# Mutating an antibody against holo-[acyl-carrier-protein] synthase

Target, bacterial holo-[acyl-carrier-protein] synthase: MIVGLGLDVVEVARVAQALARHGERFLFRCFLPGELARPHDPEHVAGLFAAKEAAFKALGTGWGEGVGWHDVVVERDAAGKPNLTFHGPAQERMQTLGAQRVLVSITHTDHWAAAVVILSL

Starting antibody Fv, numbered sequentially along each chain: VH: QVQLVQSGAEVKKPGASVKVSCKASGYDFDDSAMNWVRQATGQGLEWMGGMDLFTFGIGYAQKFQGRVTMTTNTAISTAYMELSSLRSEDTAVYYCVRRKDTREGGYYPAIYEPWGQGTLVTVSS VL: QSVLTQPPSASGTPGQRVTISCSGSSSNIGSHRVSWYQQLPGTAPKLLIYSNNKRPSGVPDRFSGSKSGTSASLAIGGLQSEDEADYYCAAGDSILDSWLVFGGGTRLTVL

Backbone model:
Amino acid sequence: MIVGLGLDVVEVARVAQALARHGERFLFRCFLPGELARPHDPEHVAGLFAAKEAAFKALGTGWGEGVGWHDVVVERDAAGKPNLTFHGPAQERMQTLGAQRVLVSITHTDHWAAAVVILSL
Amino acid sequence: QVQLVQSGAEVKKPGASVKVSCKASGYDFDDSAMNWVRQATGQGLEWMGGMDLFTFGIGYAQKFQGRVTMTTNTAISTAYMELSSLRSEDTAVYYCVRRKDTREGGYYPAIYEPWGQGTLVTVSS
Amino acid sequence: QSVLTQPPSASGTPGQRVTISCSGSSSNIGSHRVSWYQQLPGTAPKLLIYSNNKRPSGVPDRFSGSKSGTSASLAIGGLQSEDEADYYCAAGDSILDSWLVFGGGTRLTVL
């Protein structure tokens, strides 16, 4: 049974603007170093950003409502497939929802990134 | 001293636009979000929208979608709210309010302070 | 029409404890943190409570907040004449996709 669903679509240009304006301050506020590939190109960053935003929506909280950027971590398995792990307040929220699995899919073009997050029993 | 100072009162005719400014001081303007809330005379508070100045995310209340535009000039730490196609029902006091992001007790609470002093916009023929 | 429901008025005498209710739904109070604002006549709102029950610096401890299910409550102990104001609850809303939705406000009179 699905207990949470989140979808987010992010303009690559907006992420590029955040990168240009704030540089590494944006990157390390939103991501742990291990989440980032060495070149910080805007399409890749936008995909990761969309995944975290979709996760916040699936948990039923907005950003700044007790779940932060580092509480949702994007990891990759040996095949390069993205997975999410929840920590701290995000993990507590997941447990409150009764969710035992987190599914994520991420895609992007030159202009848009999108991610969907599903929480299930 | 964290402070928001808004532009002065405006009188407009129906169909016109108004642009209210909100100058911030005493904090890192880029590390927060700016929100706009209005209050018609003798009535309650109504959120119009907000802009996160760190991620550039924007949210508009559905009621104002298509009529409201929020922008900033970061060089002078100033946010703007423009409301177009004004009607008499848009007569209200318009407030800016900062959403402060902070870690407190292991959480990132949405803290809305301070509020600007308010800008009266009167729409009449 | 406010998204959150508050009684339109409340009253008490100096020294009494007064509570103000705020009723919402699973899309707002049920899944978002509640904040409360005090608005003295002719002034901007002032943050009174955030994160359901926390007070910012400078707010006396006689103000307290709580949340249960889809409802929230503001309690004012040791009521003082200066507490006469309008009080608003607020939360985010996941269905309206809004960062803030407000209650209709409660006018507190100190008799």

All structures and binding effects here are computer predictions, not measurements.

## Heavy D to N at position 30

Q: Heavy D30 forms a salt bridge with target R21 and touches target H22. If built, would this mutant bind better than the starting baseline?

A: Probably not; it is predicted to fall short. Heavy N30 still touches target H22 but loses the bridge. The side chains are similar in size, so charge likely makes the difference.

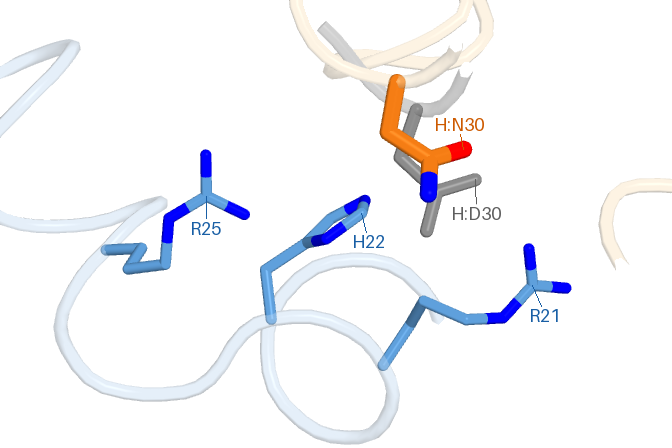
Heavy D to N at position 30 with target R21, H22 and R25 (old side chain gray, new orange, target blue). The close-ups each come from a single predicted structure, whose polar contacts are dashed; a bond that most other predictions lack is treated as absent in the text.

## Heavy D to N at position 30, D to L at 31, Y to N at 107

Q: Heavy D30 pairs with target R21, heavy D31 with target R25 and R29, and heavy Y107 touches target G66. Would these mutations be a gain or a loss?

A: A large predicted loss. The antibody cannot be placed reliably, perhaps because two acids facing the target's arginines are gone.

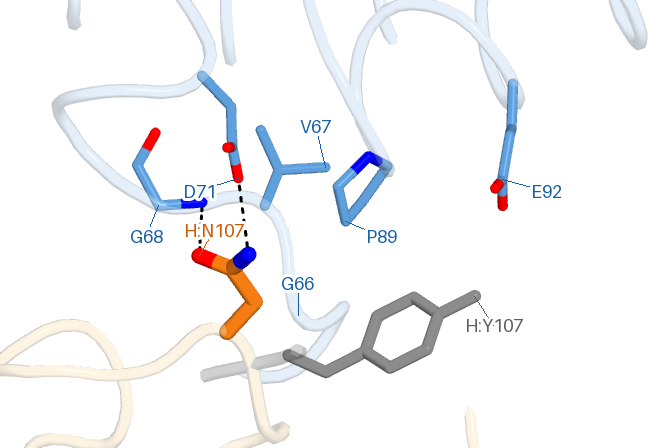
Heavy Y to N at position 107, with target G66, V67 and G68.

## Heavy F to H at position 54, Y to F at 107; light S to F at 31

Q: Heavy F54 nestles among target H22, R25, F26 and R29, heavy Y107 touches target G66, and light S31 grazes target G60, T61 and R93. Is this mutant worth pursuing?

A: No, it is expected to bind worse. Both heavy positions keep their contacts, while light F31 meets target G60, R93 and L97. Heavy T74 loses a hydrogen bond to target R21, but the contacts implicate no single mutation.

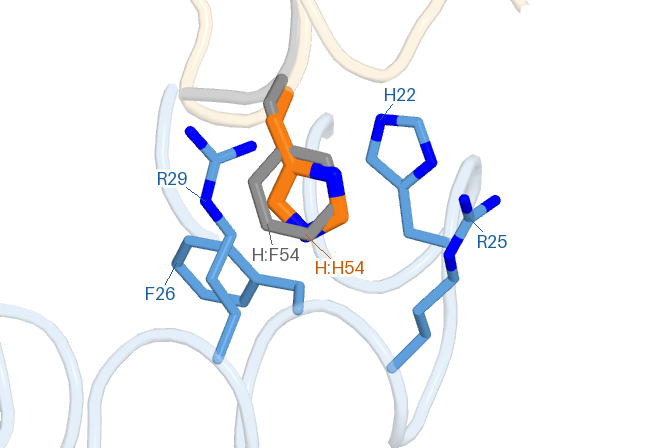
Heavy F to H at position 54, with target H22, R25, F26 and R29.

## Heavy D to R at position 30, D to S at 101; light S to N at 31

Q: Heavy D30 pairs with target R21, heavy D101 touches target W63, and light S31 only skims the target. How should this mutant rank?

A: Far below the baseline in predicted binding, with no dependable placement. Repulsion between heavy R30 and target R21 may contribute.

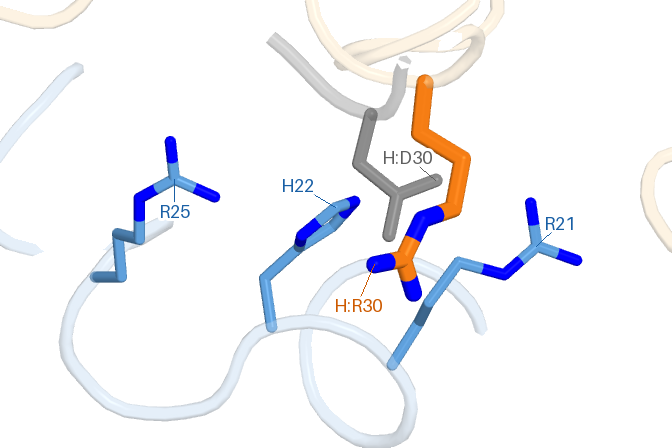
Heavy D to R at position 30, with target R21, H22 and R25.

## Heavy D to E at position 31, G to R at 57

Q: Heavy D31 bridges to target R25 and R29, while heavy G57 grazes target R14. Would this mutant beat the baseline?

A: Probably not; its modelled binding is weaker. Heavy E31 keeps both bridges, and heavy R57 pairs with target E53 and touches target W63. Losses elsewhere may outweigh this, including heavy D28's bridge to target R25 and heavy T74's hydrogen bond to target R21.

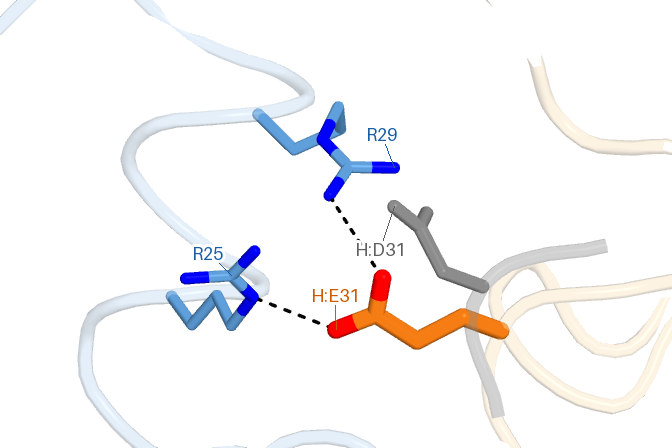
Heavy D to E at position 31, with target R25 and R29.

## Heavy F to Y at position 56, G to R at 57, E to W at 104

Q: Heavy F56 lies against target Q17, A18 and R21, heavy G57 grazes target R14, and heavy E104 has no lasting partner. Gain or loss?

A: A predicted gain, and all three mutations enter the baseline. The antibody shifts, and heavy Y56 adds target R14 to its contacts. Heavy R57 bridges to target D8 and E53, despite nearby target K57. Heavy W104 touches target R29 and forms a backbone hydrogen bond with target W69, while heavy R103 also pairs with target E53.

Matching the target's acids plausibly helps, but heavy R57 was also in the previous mutant, so it cannot take sole credit.

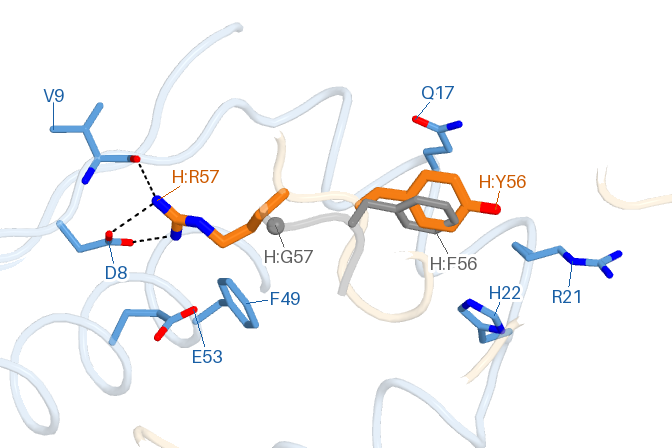
Heavy F to Y at position 56 and G to R at 57, with target D8, Q17, R21 and E53.

## Heavy L to S at position 53, Y to K at 56

Q: Heavy L53 makes a backbone hydrogen bond to target H22, and heavy Y56 covers target R14, Q17, A18 and R21. Is this pair worth pursuing?

A: No, predicted binding is far worse, and no trustworthy arrangement emerges. Lysine among the target's arginines may be repelled, though serine could also be responsible.

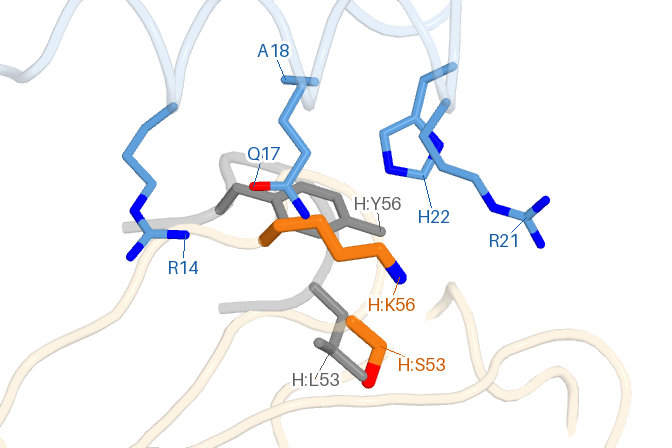
Heavy L to S at position 53 and Y to K at 56, overlaid on the earlier pose, with target R14, R21 and H22.

## Heavy Y to L at position 56

Q: Heavy Y56 rests on the target helix bearing R14, Q17, A18 and R21. Where does leucine rank?

A: Below the baseline, as computed. Leucine reaches the same residues, but heavy I58 and T74 stop packing against target R14 and R21, respectively. A broad aromatic ring probably supports this patch better.

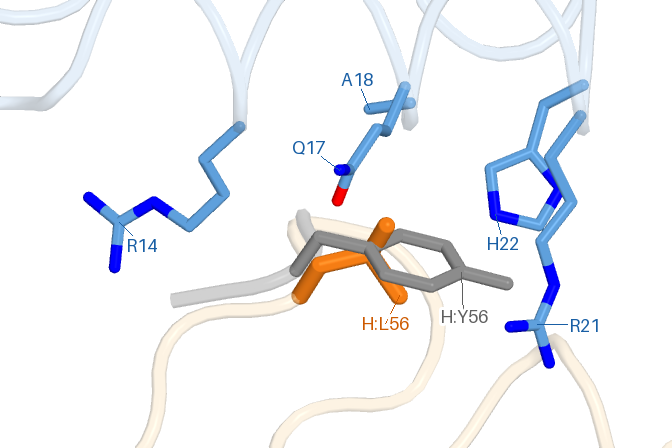
Heavy Y to L at position 56, with target R14, Q17, A18 and R21.

## Heavy G to F at position 106

Q: Heavy G106 shares a backbone hydrogen bond with target V67. Would phenylalanine beat the baseline?

A: Probably not; weaker binding is predicted. Heavy F106 finds no stable partner, and heavy R103 loses its bridge to target E53. Glycine may permit a loop shape that a bulky residue disturbs.

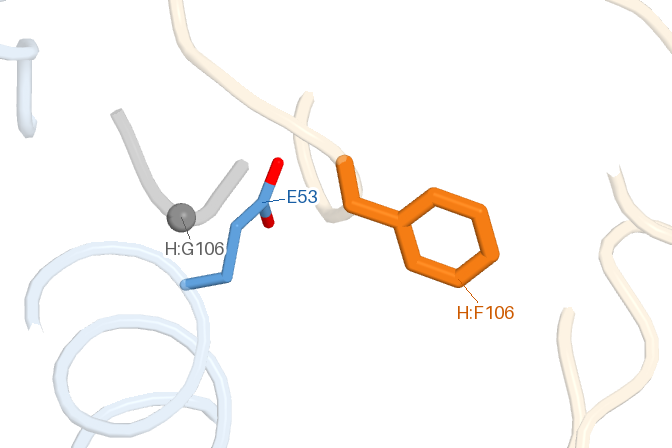
Heavy G to F at position 106, the old antibody overlaid on the new pose, with target E53.

## Heavy D to N at position 28, R to L at 103; light R to Y at 33

Q: Heavy D28, heavy R103 and light R33 form salt bridges with target R25, E53 and E65, respectively. Is replacing them a gain or a loss?

A: A large computed loss. Heavy N28 and L103 disengage, while light Y33 lies against target G64 and E65 and makes a backbone hydrogen bond. That probably cannot repay the missing charge pairs.

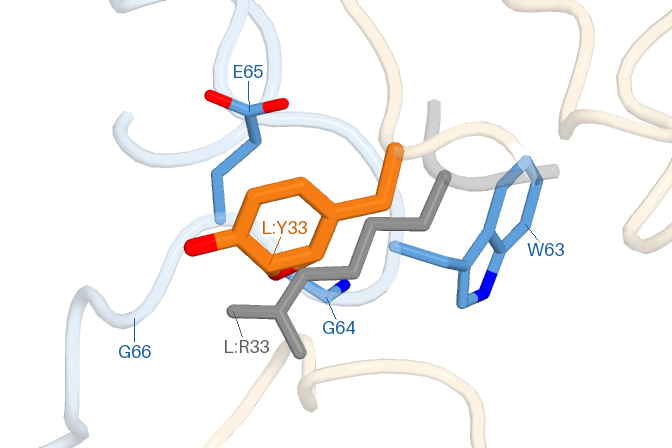
Light R to Y at position 33, with target W63 through G66.

## Heavy D to E at position 31, Y to S at 107

Q: Heavy D31 bridges to target R25 and R29, and heavy Y107 only brushes target G66 and V67. Is this mutant worth pursuing?

A: Yes, it is predicted to bind better and becomes the baseline. Heavy E31 preserves the bridges, and heavy S107 hydrogen bonds to the backbone of target G66 and V67. A short polar side chain may suit that loop, although neither mutation is tested alone.

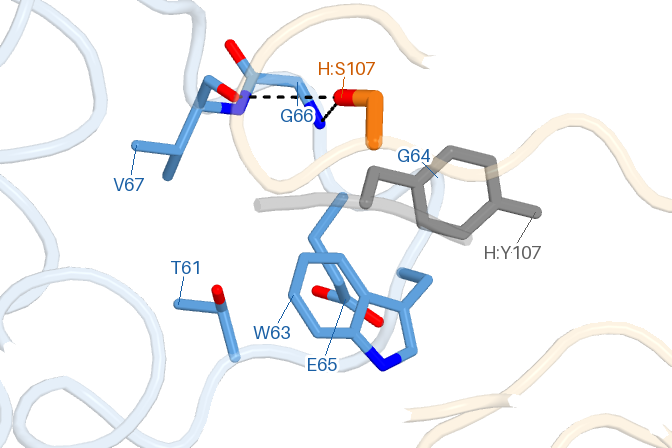
Heavy Y to S at position 107, with target E65, G66 and V67.

## Heavy E to D at position 31, S to Y at 107, Y to D at 108

Q: Heavy E31 pairs with target R25 and R29, heavy S107 bonds to target G66 and V67, and heavy Y108 touches target W63. How should this mutant rank?

A: Below the baseline in predicted binding. Heavy D31 keeps its bridges, but heavy Y107 merely grazes target G64 and heavy D108 has no steady partner. Losing the serine's hydrogen bonds and heavy R57's bridge to target E53 may explain the drop.

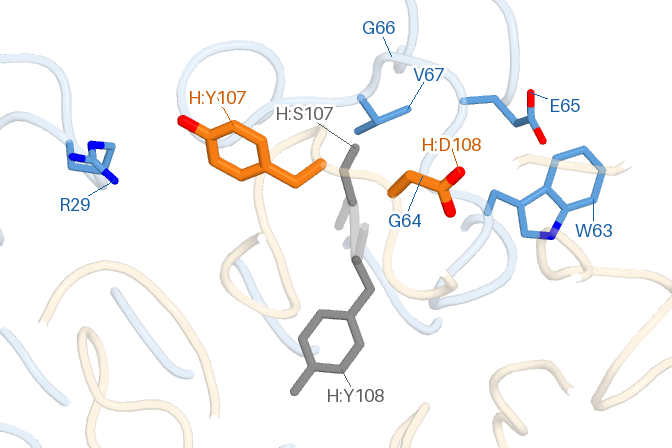
Heavy S to Y at position 107 and Y to D at 108, with target W63 through V67.

## Heavy Y to D at position 108

Q: Heavy Y108 leans on target W63. Would this mutation alone beat the baseline?

A: Most likely, yes; modelled binding improves, and the mutation is kept. Heavy D108 makes no lasting contact, so the benefit seems indirect. Heavy R57 and R103 settle against target E53, and heavy R99 against target W63, although contacts with target R29 and V67 are lost. The previous mutant's decline thus points to its two reversions.

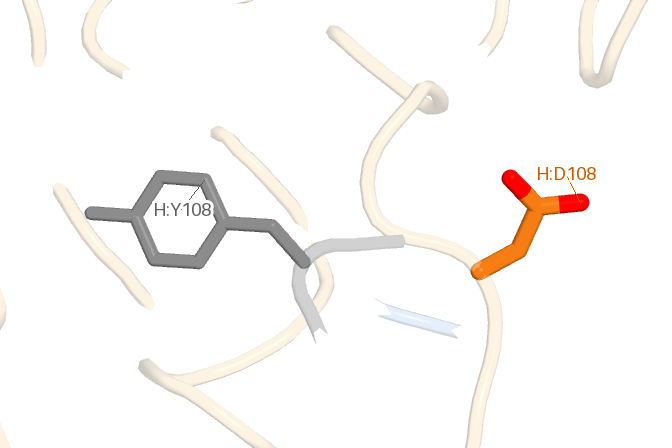
Heavy Y to D at position 108, the old antibody overlaid on the new pose, with no target residue near enough to draw.

## Heavy I to T at position 58, P to I at 109

Q: Heavy I58 touches target R14, and heavy P109 sits against target W63 and G64. Gain or loss?

A: A large predicted loss. Heavy T58 still touches target R14, but heavy I109 trades target W63 for E65, and heavy R103 loses a backbone hydrogen bond to target W69. Proline's rigidity may hold this loop in shape.

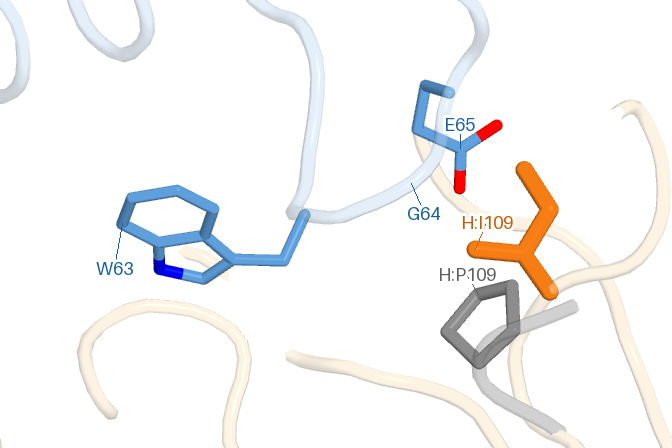
Heavy P to I at position 109, with target W63, G64 and E65.

## Heavy F to M at position 54, Y to Q at 56

Q: Heavy F54 contacts target H22, R25, F26 and R29, while heavy Y56 covers target R14, Q17, A18 and R21. Is replacing both rings worth pursuing?

A: No, expected binding is far worse. Heavy M54 keeps its neighbours but loses a backbone hydrogen bond to target H22, and heavy Q56 scarcely reaches the helix. The antibody shifts, breaking bridges to target R21 and D8. Flexible side chains probably anchor it less firmly.

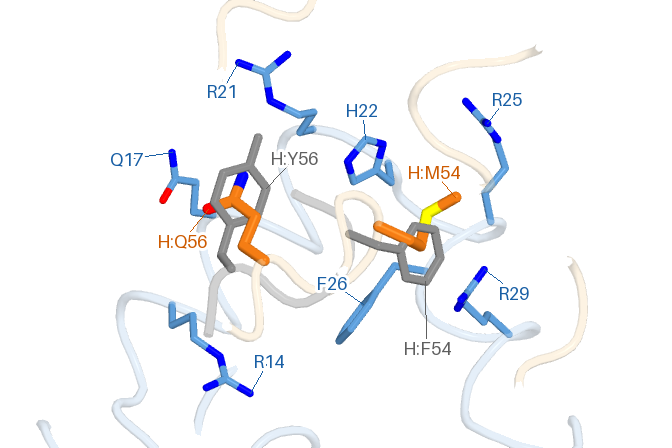
Heavy F to M at position 54 and Y to Q at 56, with target R14, R21, H22 and F26.

## Heavy D to S at position 28, G to D at 105

Q: Heavy D28 pairs with target R25, and heavy G105 skims target W63. Where does this mutant rank?

A: Far below the baseline, by prediction. Heavy S28 loses the bridge, heavy D105 only grazes target G68, and heavy W104 loses a hydrogen bond to target E53. A missing charge pair, a disturbed loop or both could be responsible.

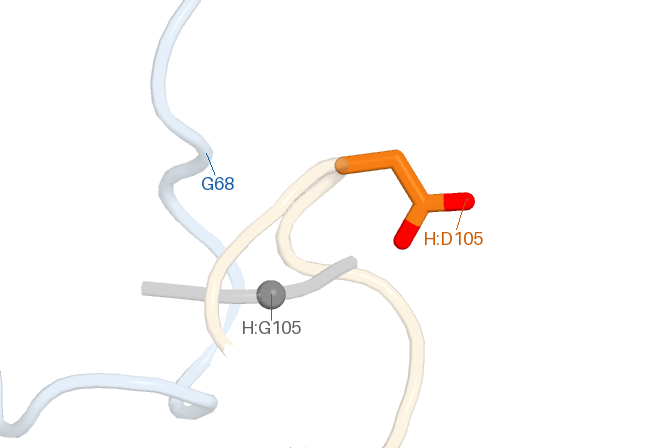
Heavy G to D at position 105, the old antibody overlaid on the new pose, with target G68.

## Heavy E to Q at position 31, T to M at 55, R to L at 99

Q: Heavy E31 bridges to target R25 and R29, heavy T55 touches target F49, and heavy R99 touches target W63. If built, would this mutant beat the baseline?

A: Probably not; it is predicted to fall far short, and its position on the target is uncertain. Neutralizing heavy E31 is a plausible cause, but the other mutations cannot be excluded.

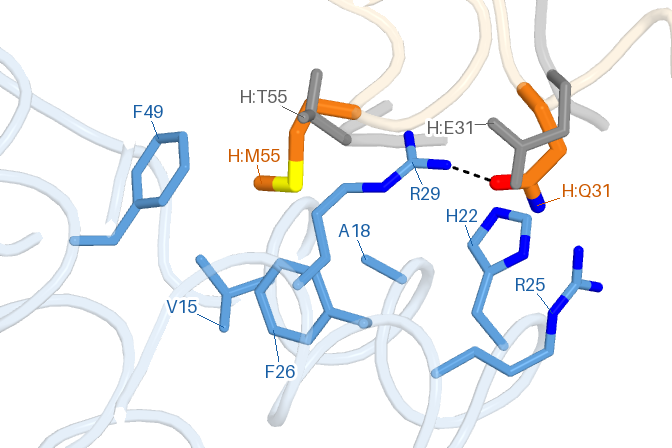
Heavy E to Q at position 31 and T to M at 55, with target R25, R29 and F49.

## What this target wants from a binder

The best design is the baseline reached with heavy Y to D at position 108. It also carries the new heavy residues E31, Y56, R57, W104 and S107, and is predicted to bind far better than the start.

Its sequence: VH: QVQLVQSGAEVKKPGASVKVSCKASGYDFDESAMNWVRQATGQGLEWMGGMDLFTYRIGYAQKFQGRVTMTTNTAISTAYMELSSLRSEDTAVYYCVRRKDTRWGGSDPAIYEPWGQGTLVTVSS VL: QSVLTQPPSASGTPGQRVTISCSGSSSNIGSHRVSWYQQLPGTAPKLLIYSNNKRPSGVPDRFSGSKSGTSASLAIGGLQSEDEADYYCAAGDSILDSWLVFGGGTRLTVL

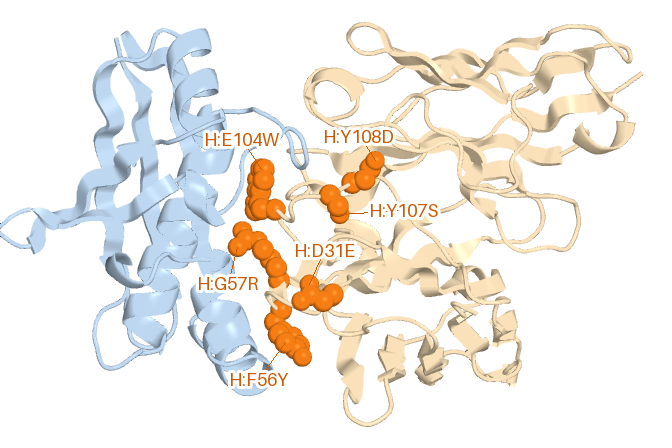
The final complex, with the target pale blue, the antibody pale orange and the mutated side chains as orange spheres.

The predictions favor acids at heavy 28, 30 and 31, facing target R21, R25 and R29, and aromatic rings at heavy 54 and 56 against the same helical region. Single mutations support this at positions 30 and 56; the rest is inferred from combinations. They also favor arginines opposite the target's acids: heavy R57 at target D8 and E53, heavy R103 at target E53, and light R33 at target E65.

Along the target loop from G62 to W69, the favored heavy chain combines a large ring at 104, glycines at 105 and 106, a small polar residue at 107, aspartate rather than tyrosine at 108, and proline at 109.

The predictions argue against neutralizing or reversing paired charges, replacing the anchoring rings with flexible side chains, and adding bulk at those glycines.